The binder, a 93-residue minibinder, used two helices to cover an extended stretch of loop near the end of its target's chain, together with the start of a neighbouring helix. This surface offered both hydrophobic side chains and exposed backbone for hydrogen bonding. The target was a LigA subunit domain-containing protein from Gammaproteobacteria, annotated to the extradiol ring-cleavage dioxygenase LigAB.

Target sequence: MTDLLVEYVLELNSNPEALAAHEANPEQAARDFGLDEADIQLILDQDVAEIQKRCDSSPIDTKGTMIMFFKP

Starting binder: SLSRKEIIRIKLKALMEQLRSQVSSLEEKIKEKLAGDPEKAKEAVIDMKDEANDIYVEINTSLRNIDNISDDELEKKIKSFEKQMKKLKKKYA

Predicted starting complex, target first:
Amino acid sequence: MTDLLVEYVLELNSNPEALAAHEANPEQAARDFGLDEADIQLILDQDVAEIQKRCDSSPIDTKGTMIMFFKP
Amino acid sequence: SLSRKEIIRIKLKALMEQLRSQVSSLEEKIKEKLAGDPEKAKEAVIDMKDEANDIYVEINTSLRNIDNISDDELEKKIKSFEKQMKKLKKKYA
């Protein structure tokens, strides 16, 4: 039982091509990964605190994972 | 003629960009310093990234709430972020 948003964060941290796709078009990259509309909106809103909370609540080990893909 | 709030916004954005660059630099330095012990290097990179991420989340939160925080408080937060980033660099460089 995995949270796709957390998996997306992990993918962005581990796959340079995924990160580049996100930086070029974050909405489309999140949609292509399979995120639902609510989670896509979290990405677009750059709600880092909520995304971090999801990672912290996940049974997946997110140690060393960063939410630094949001460019200001 | 930038307002005080706009100068703060620019600074917070600059700190986020600086932190991203600092993490990349520190990761390379850790791997060079501990080239003879890859497992220890991996652990140090993980610890550094966790610490950096905590700072990043706080900077982002301040930026998202910039209109709800006084300029005086934001300037204090900026000084705190700069201190935390310097401490991070000293710890892992």

All structures and binding effects were computed, with a model scoring each interface; nothing was measured. Each mutant was compared with the parent sequence, meaning the best design up to that point.

## Mutant 1: I46T

Ile46, on the binder's second helix, rested against the target's Lys63 and Gly64. I46T was predicted to be harmless but was not kept. Threonine touched only Lys63, so the Gly64 contact seemed dispensable.

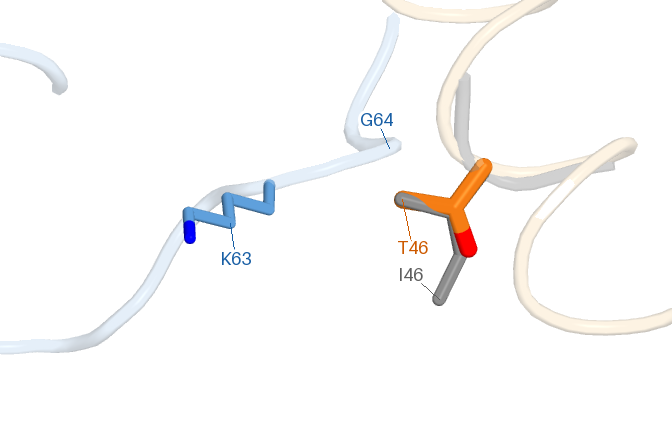
I46T beside target Lys63 and Gly64, with the old side chain gray, the new one orange and target residues blue. Only one of the repeated predictions is pictured each time, with dashes for its possible hydrogen bonds; a bond that most other predictions lack is treated as absent in the text.

## Mutant 2: I46F

I46F put an aromatic ring in place of the same isoleucine. Predicted affinity hardly moved, and the parent sequence stood. Phenylalanine reached both target Lys63 and Gly64, but extra bulk apparently earned nothing here.

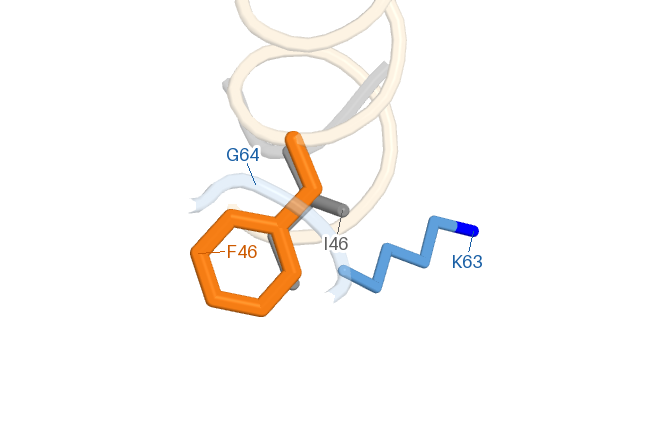
I46F with target Lys63 and Gly64.

## Mutant 3: T61V

Binder Thr61, on the second helix, only grazed target Ala49. T61V ranked about level and was dropped. Valine made the same marginal contact, probably too little for its hydrophobicity to matter.

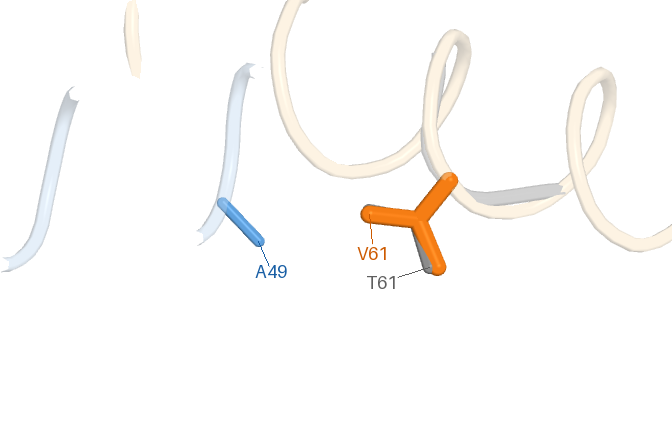
T61V near target Ala49.

## Mutant 4: D50N

Binder Asp50 lay against target Lys63 and hydrogen-bonded to the Gly64 backbone. D50N left predicted affinity essentially unchanged and was not adopted. Asparagine kept just the hydrogen bond, suggesting that the negative charge was unnecessary.

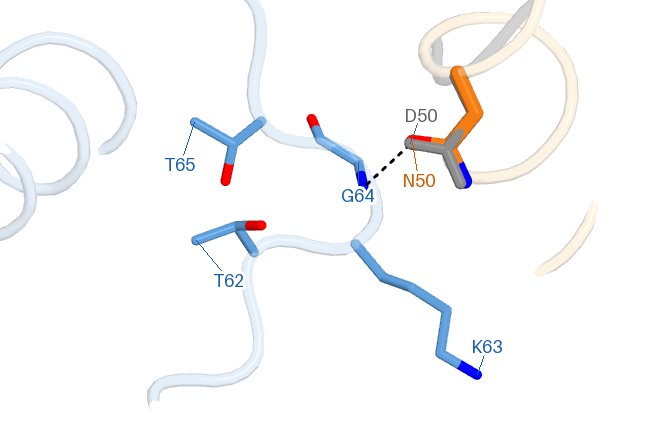
D50N with target residues Thr62 to Thr65.

## Mutant 5: K13M/R20F/K49Y

On the binder's first helix, Lys13 touched target Pro72, while Arg20 formed a salt bridge with Glu23 and met Met68 through packing and a backbone hydrogen bond. Binder Lys49, on the second helix, covered target Gly64 and Met66. K13M/R20F/K49Y ranked lower and was discarded. The model could not place it reliably. Losing three positive charges may have mattered, but no single change could be blamed.

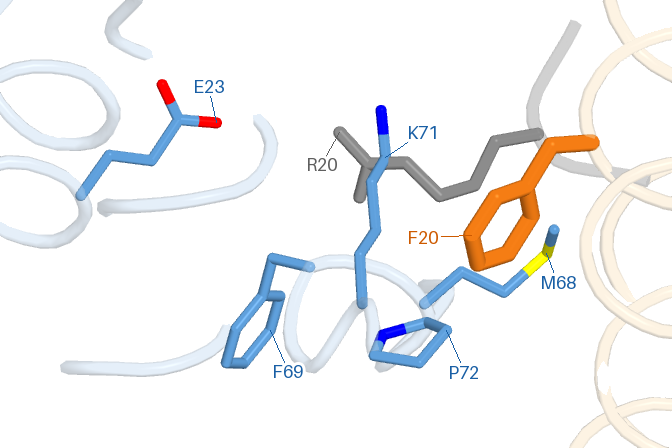
R20F with target Glu23, Met68, Phe69, Lys71 and Pro72.

## Mutant 6: N60H

Binder Asn60, on the second helix, touched only target Val48. With N60H, predicted affinity rose sharply, and this became the parent sequence. Histidine hydrogen-bonded to target Gln46 and packed against Gln46, Val48, Phe70 and Pro72. Its polar ring probably suited the site by bridging two separate segments of the target chain.

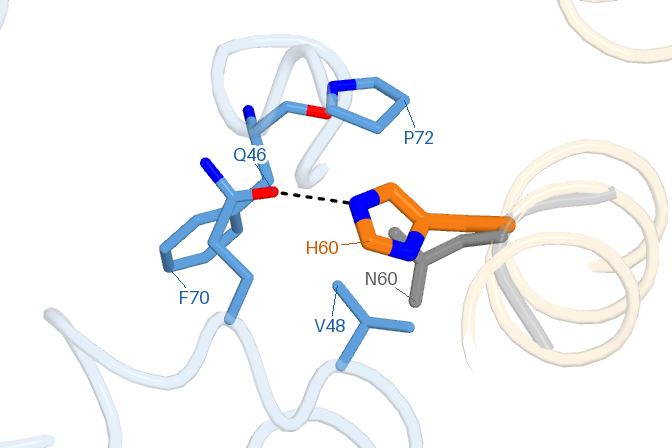
N60H among target Gln46, Val48, Phe70 and Pro72.

## Mutant 7: L19Q/R20H/N53S

Binder Leu19 leaned on target Met68, and binder Arg20 bonded to the Met68 backbone and touched Lys71. Binder Asn53 packed against target Met66 and hydrogen-bonded to Gln52 and the Ile67 backbone. L19Q/R20H/N53S was far inferior by the score and was rejected. No dependable binding arrangement emerged, perhaps because several grips on the same loop were disturbed together.

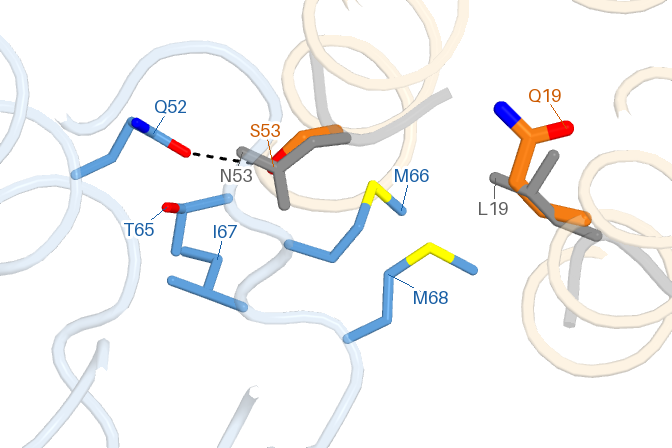
N53S and L19Q with target Gln52 and Thr65 to Met68.

## Mutant 8: H60Q

Binder His60 linked target Gln46 and Val48 with Phe70 and Pro72. H60Q made predicted affinity fall steeply, so histidine stayed. Glutamine preserved the Gln46 hydrogen bond but packed only on Val48, implying that the bond alone was insufficient.

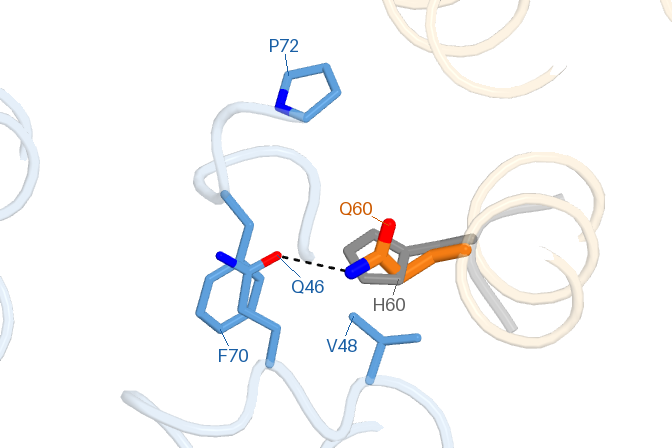
H60Q among target Gln46, Val48, Phe70 and Pro72.

## Mutant 9: V45I

Binder Val45, on the second helix, had no persistent target contact. V45I was predicted to be harmless and was left behind. Isoleucine likewise made none, which likely explained the indifference.

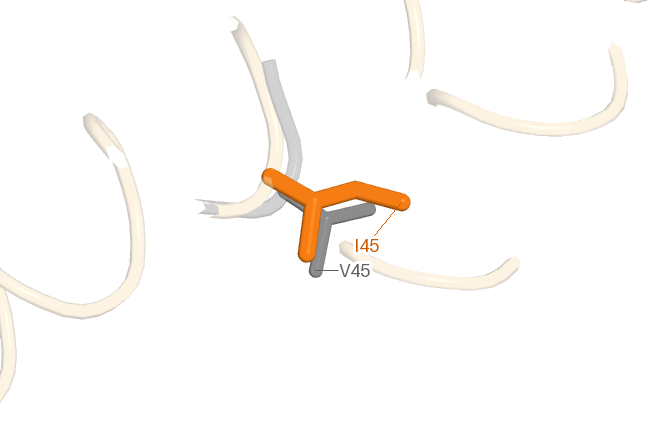
V45I, with no target residue close enough to be drawn.

## Mutant 10: Q22M/I46T/Y56F

Binder Gln22 made no lasting contact, and binder Ile46 touched target Lys63 and Gly64. Binder Tyr56 packed on target Met68 and hydrogen-bonded to the Phe70 backbone. Q22M/I46T/Y56F ranked higher, and all three changes entered the parent sequence.

Binder Met22 remained out of contact and Thr46 kept only target Lys63. Binder Phe56 packed on target Ile67 and Met68, while binder Arg20 now bonded to the Phe70 backbone. Removing the tyrosine hydroxyl may have freed that site for arginine, although Y56F was never tested alone.

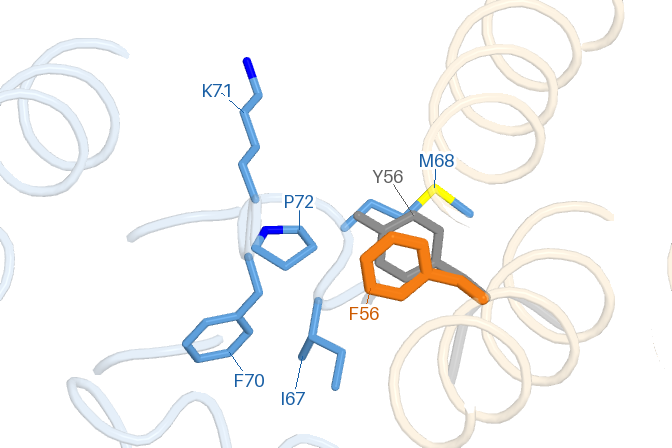
Y56F with target Ile67, Met68, Phe70, Lys71 and Pro72.

## Mutant 11: H60L

H60L replaced the binder histidine that bonded to target Gln46 and touched Val48, Phe70 and Pro72. It was predicted to be very harmful and was not retained. Leucine kept the three hydrophobic contacts but lost Gln46. Taken with the glutamine result, this suggested that the position needed both packing and a hydrogen bond.

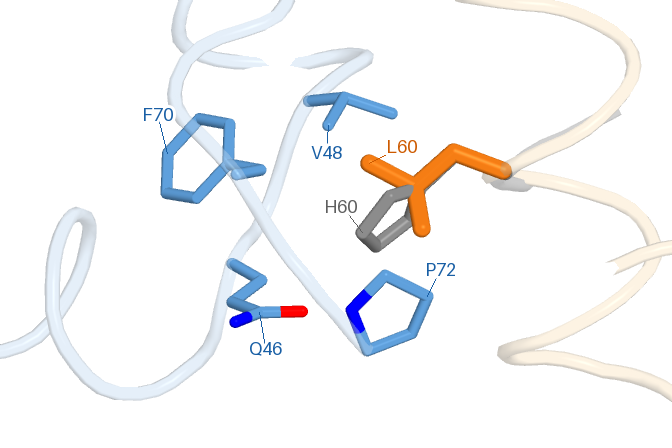
H60L among target Gln46, Val48, Phe70 and Pro72.

## Mutant 12: K49I

Binder Lys49 lay across target Gly64 and Met66. Predicted affinity fell with K49I, so lysine remained. Isoleucine touched the same residues, but nearby binder Asn53 traded its contacts with target Gln52 and Met66 for new ones with Thr65 and Ile67. The branched side chain may have shifted the fit along the loop.

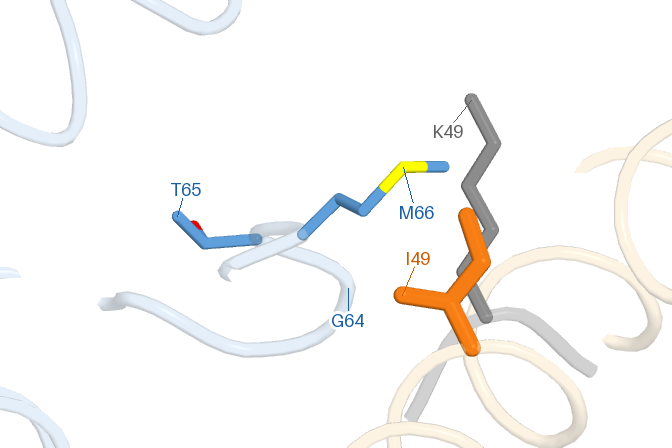
K49I beside target Gly64, Thr65 and Met66.

## Mutant 13: H60N

H60N restored the starting residue where binder His60 spanned target Gln46, Val48, Phe70 and Pro72. The mutant ranked far lower and was set aside. Asparagine again reached only Val48, apparently too small to bridge the site.

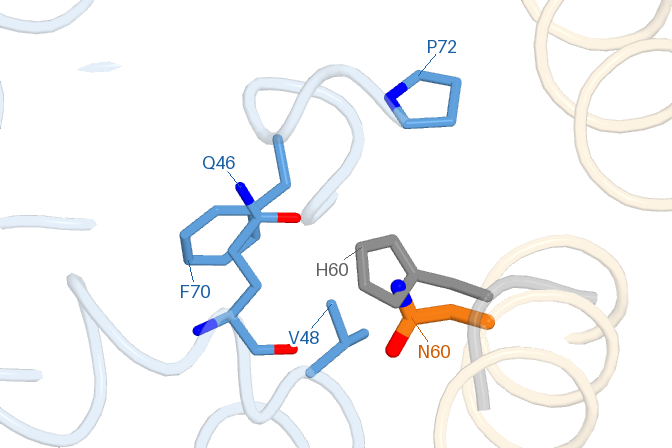
H60N among target Gln46, Val48, Phe70 and Pro72.

## Mutant 14: D50Y/T61P/R64E

Binder Asp50 engaged target Lys63 and the Gly64 backbone, and binder Thr61 brushed Val48 and Ala49. Binder Arg64 bonded to the target's Asp45 backbone and formed a salt bridge with Asp47. D50Y/T61P/R64E was much inferior by the score and went no further.

Tyrosine lost the Gly64 bond, proline packed on Val48, and glutamate only skimmed target Gln46 and Pro72. Lost hydrogen bonds, a helix strained by proline and a negative charge near aspartates were all plausible causes.

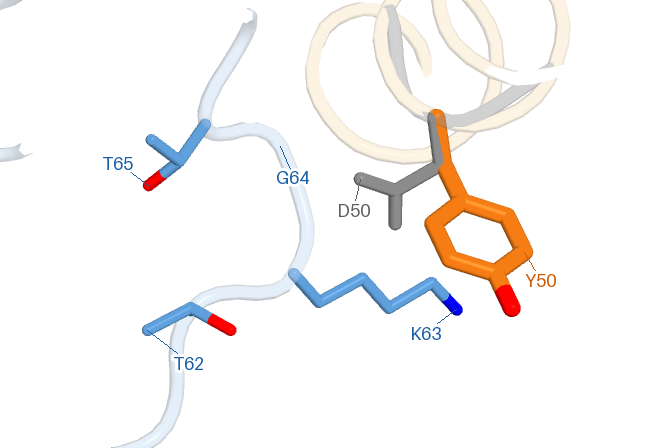
D50Y with target residues Thr62 to Thr65.

## Mutant 15: R20L

Binder Arg20 hydrogen-bonded to the backbone of target Met68 and Phe70 and packed against Met68 and Lys71. R20L brought a large fall in predicted affinity, and arginine was kept. Leucine preserved the packing but neither bond, pointing to those backbone interactions as arginine's main contribution.

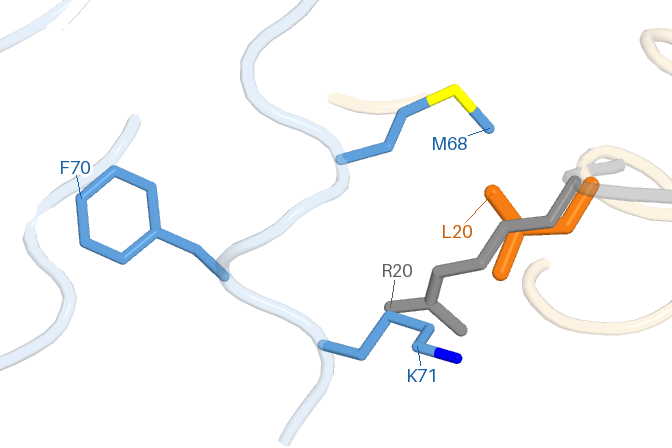
R20L with target Met68, Phe70 and Lys71.

## Mutant 16: R64N

Binder Arg64 paired with target Asp47 and bonded to the Asp45 backbone. R64N was predicted to be helpful and joined the parent sequence. Asparagine instead hydrogen-bonded to the target's Gln46 backbone, and binder His60 lost its contact with Phe70. The contacts did not clearly explain the gain, though a short side chain may have been cheaper to immobilize than a flexible arginine.

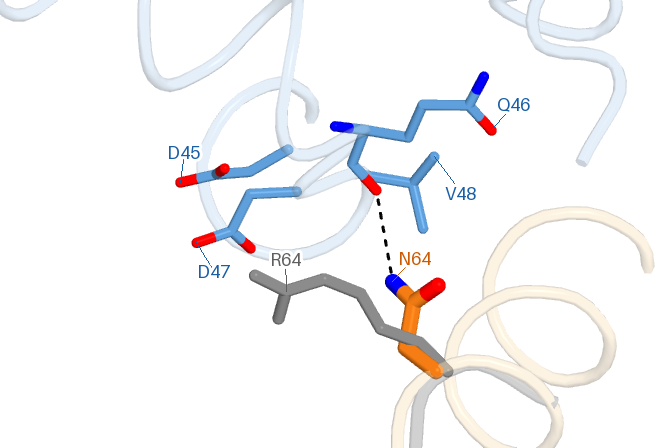
R64N with target Asp45, Gln46, Asp47 and Val48.

## Mutant 17: L19V/A52T/F56Y

Binder Leu19 packed on target Met68, which binder Ala52 just brushed, and binder Phe56 covered Ile67, Met68 and Phe70. L19V/A52T/F56Y ranked much lower and was abandoned. Valine still reached Met68, while threonine had no stable contact. Tyrosine regained the Phe70 backbone bond but packed only on Met68. This fitted a preference for phenylalanine, although valine and threonine, both poor helix formers, could also have contributed.

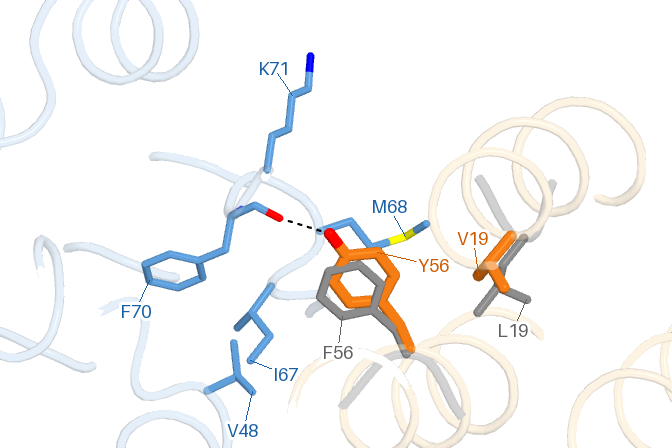
F56Y and L19V with target Val48, Ile67, Met68, Phe70 and Lys71.

## Mutant 18: T46L/D50A/F56L

Binder Thr46 and Asp50 both touched target Lys63, with Asp50 also bonding to the Gly64 backbone. Binder Phe56 sat on target Ile67, Met68 and Phe70. Predicted affinity fell heavily with T46L/D50A/F56L, leaving the parent sequence in place.

Leu46 and Ala50 of the binder scarcely reached the target, its Leu56 touched only Met68, and its Leu19 and Val23 both lost Met68. The grip on the loop seemed to loosen broadly, without one identifiable culprit.

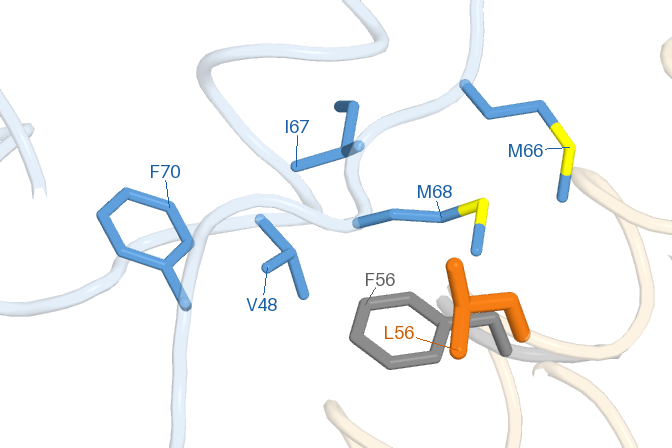
F56L with target Val48, Met66, Ile67, Met68 and Phe70.

## What the target wanted

The best design overall was mutant 16, carrying Q22M/I46T/Y56F/N60H/R64N. It ranked far higher than the start, and its interface was predicted with confidence.

Final binder: SLSRKEIIRIKLKALMEQLRSMVSSLEEKIKEKLAGDPEKAKEAVTDMKDEANDIFVEIHTSLNNIDNISDDELEKKIKSFEKQMKKLKKKYA

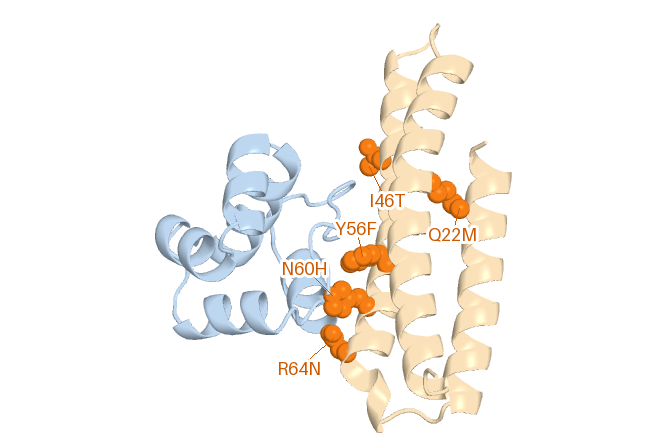
The final complex, with the target pale blue, the binder pale orange and side chains that differ from the start as orange spheres.

The predictions most clearly favored histidine at binder position 60, combining a hydrogen bond to target Gln46 with packing on Val48 and Pro72, and arginine at binder position 20, bonding to the Met68 and Phe70 backbone. Single changes also supported lysine over isoleucine at binder position 49 and a short, neutral asparagine over arginine at 64.

On evidence from combined changes, the predictions leaned toward phenylalanine at binder position 56, over the target's Ile67, Met68 and Phe70. They were also consistent with keeping binder Leu19 against Met68, binder Asn53 bonded to the loop, and aspartate or asparagine at binder position 50 for the Gly64 backbone. Binder positions 45, 46 and 61 tolerated the single changes tried, with no predicted gain.

The predictions disfavored replacing a hydrogen-bonding anchor with a purely hydrophobic side chain, giving up the ring at position 60, and altering several of the loop's main binder contacts at once.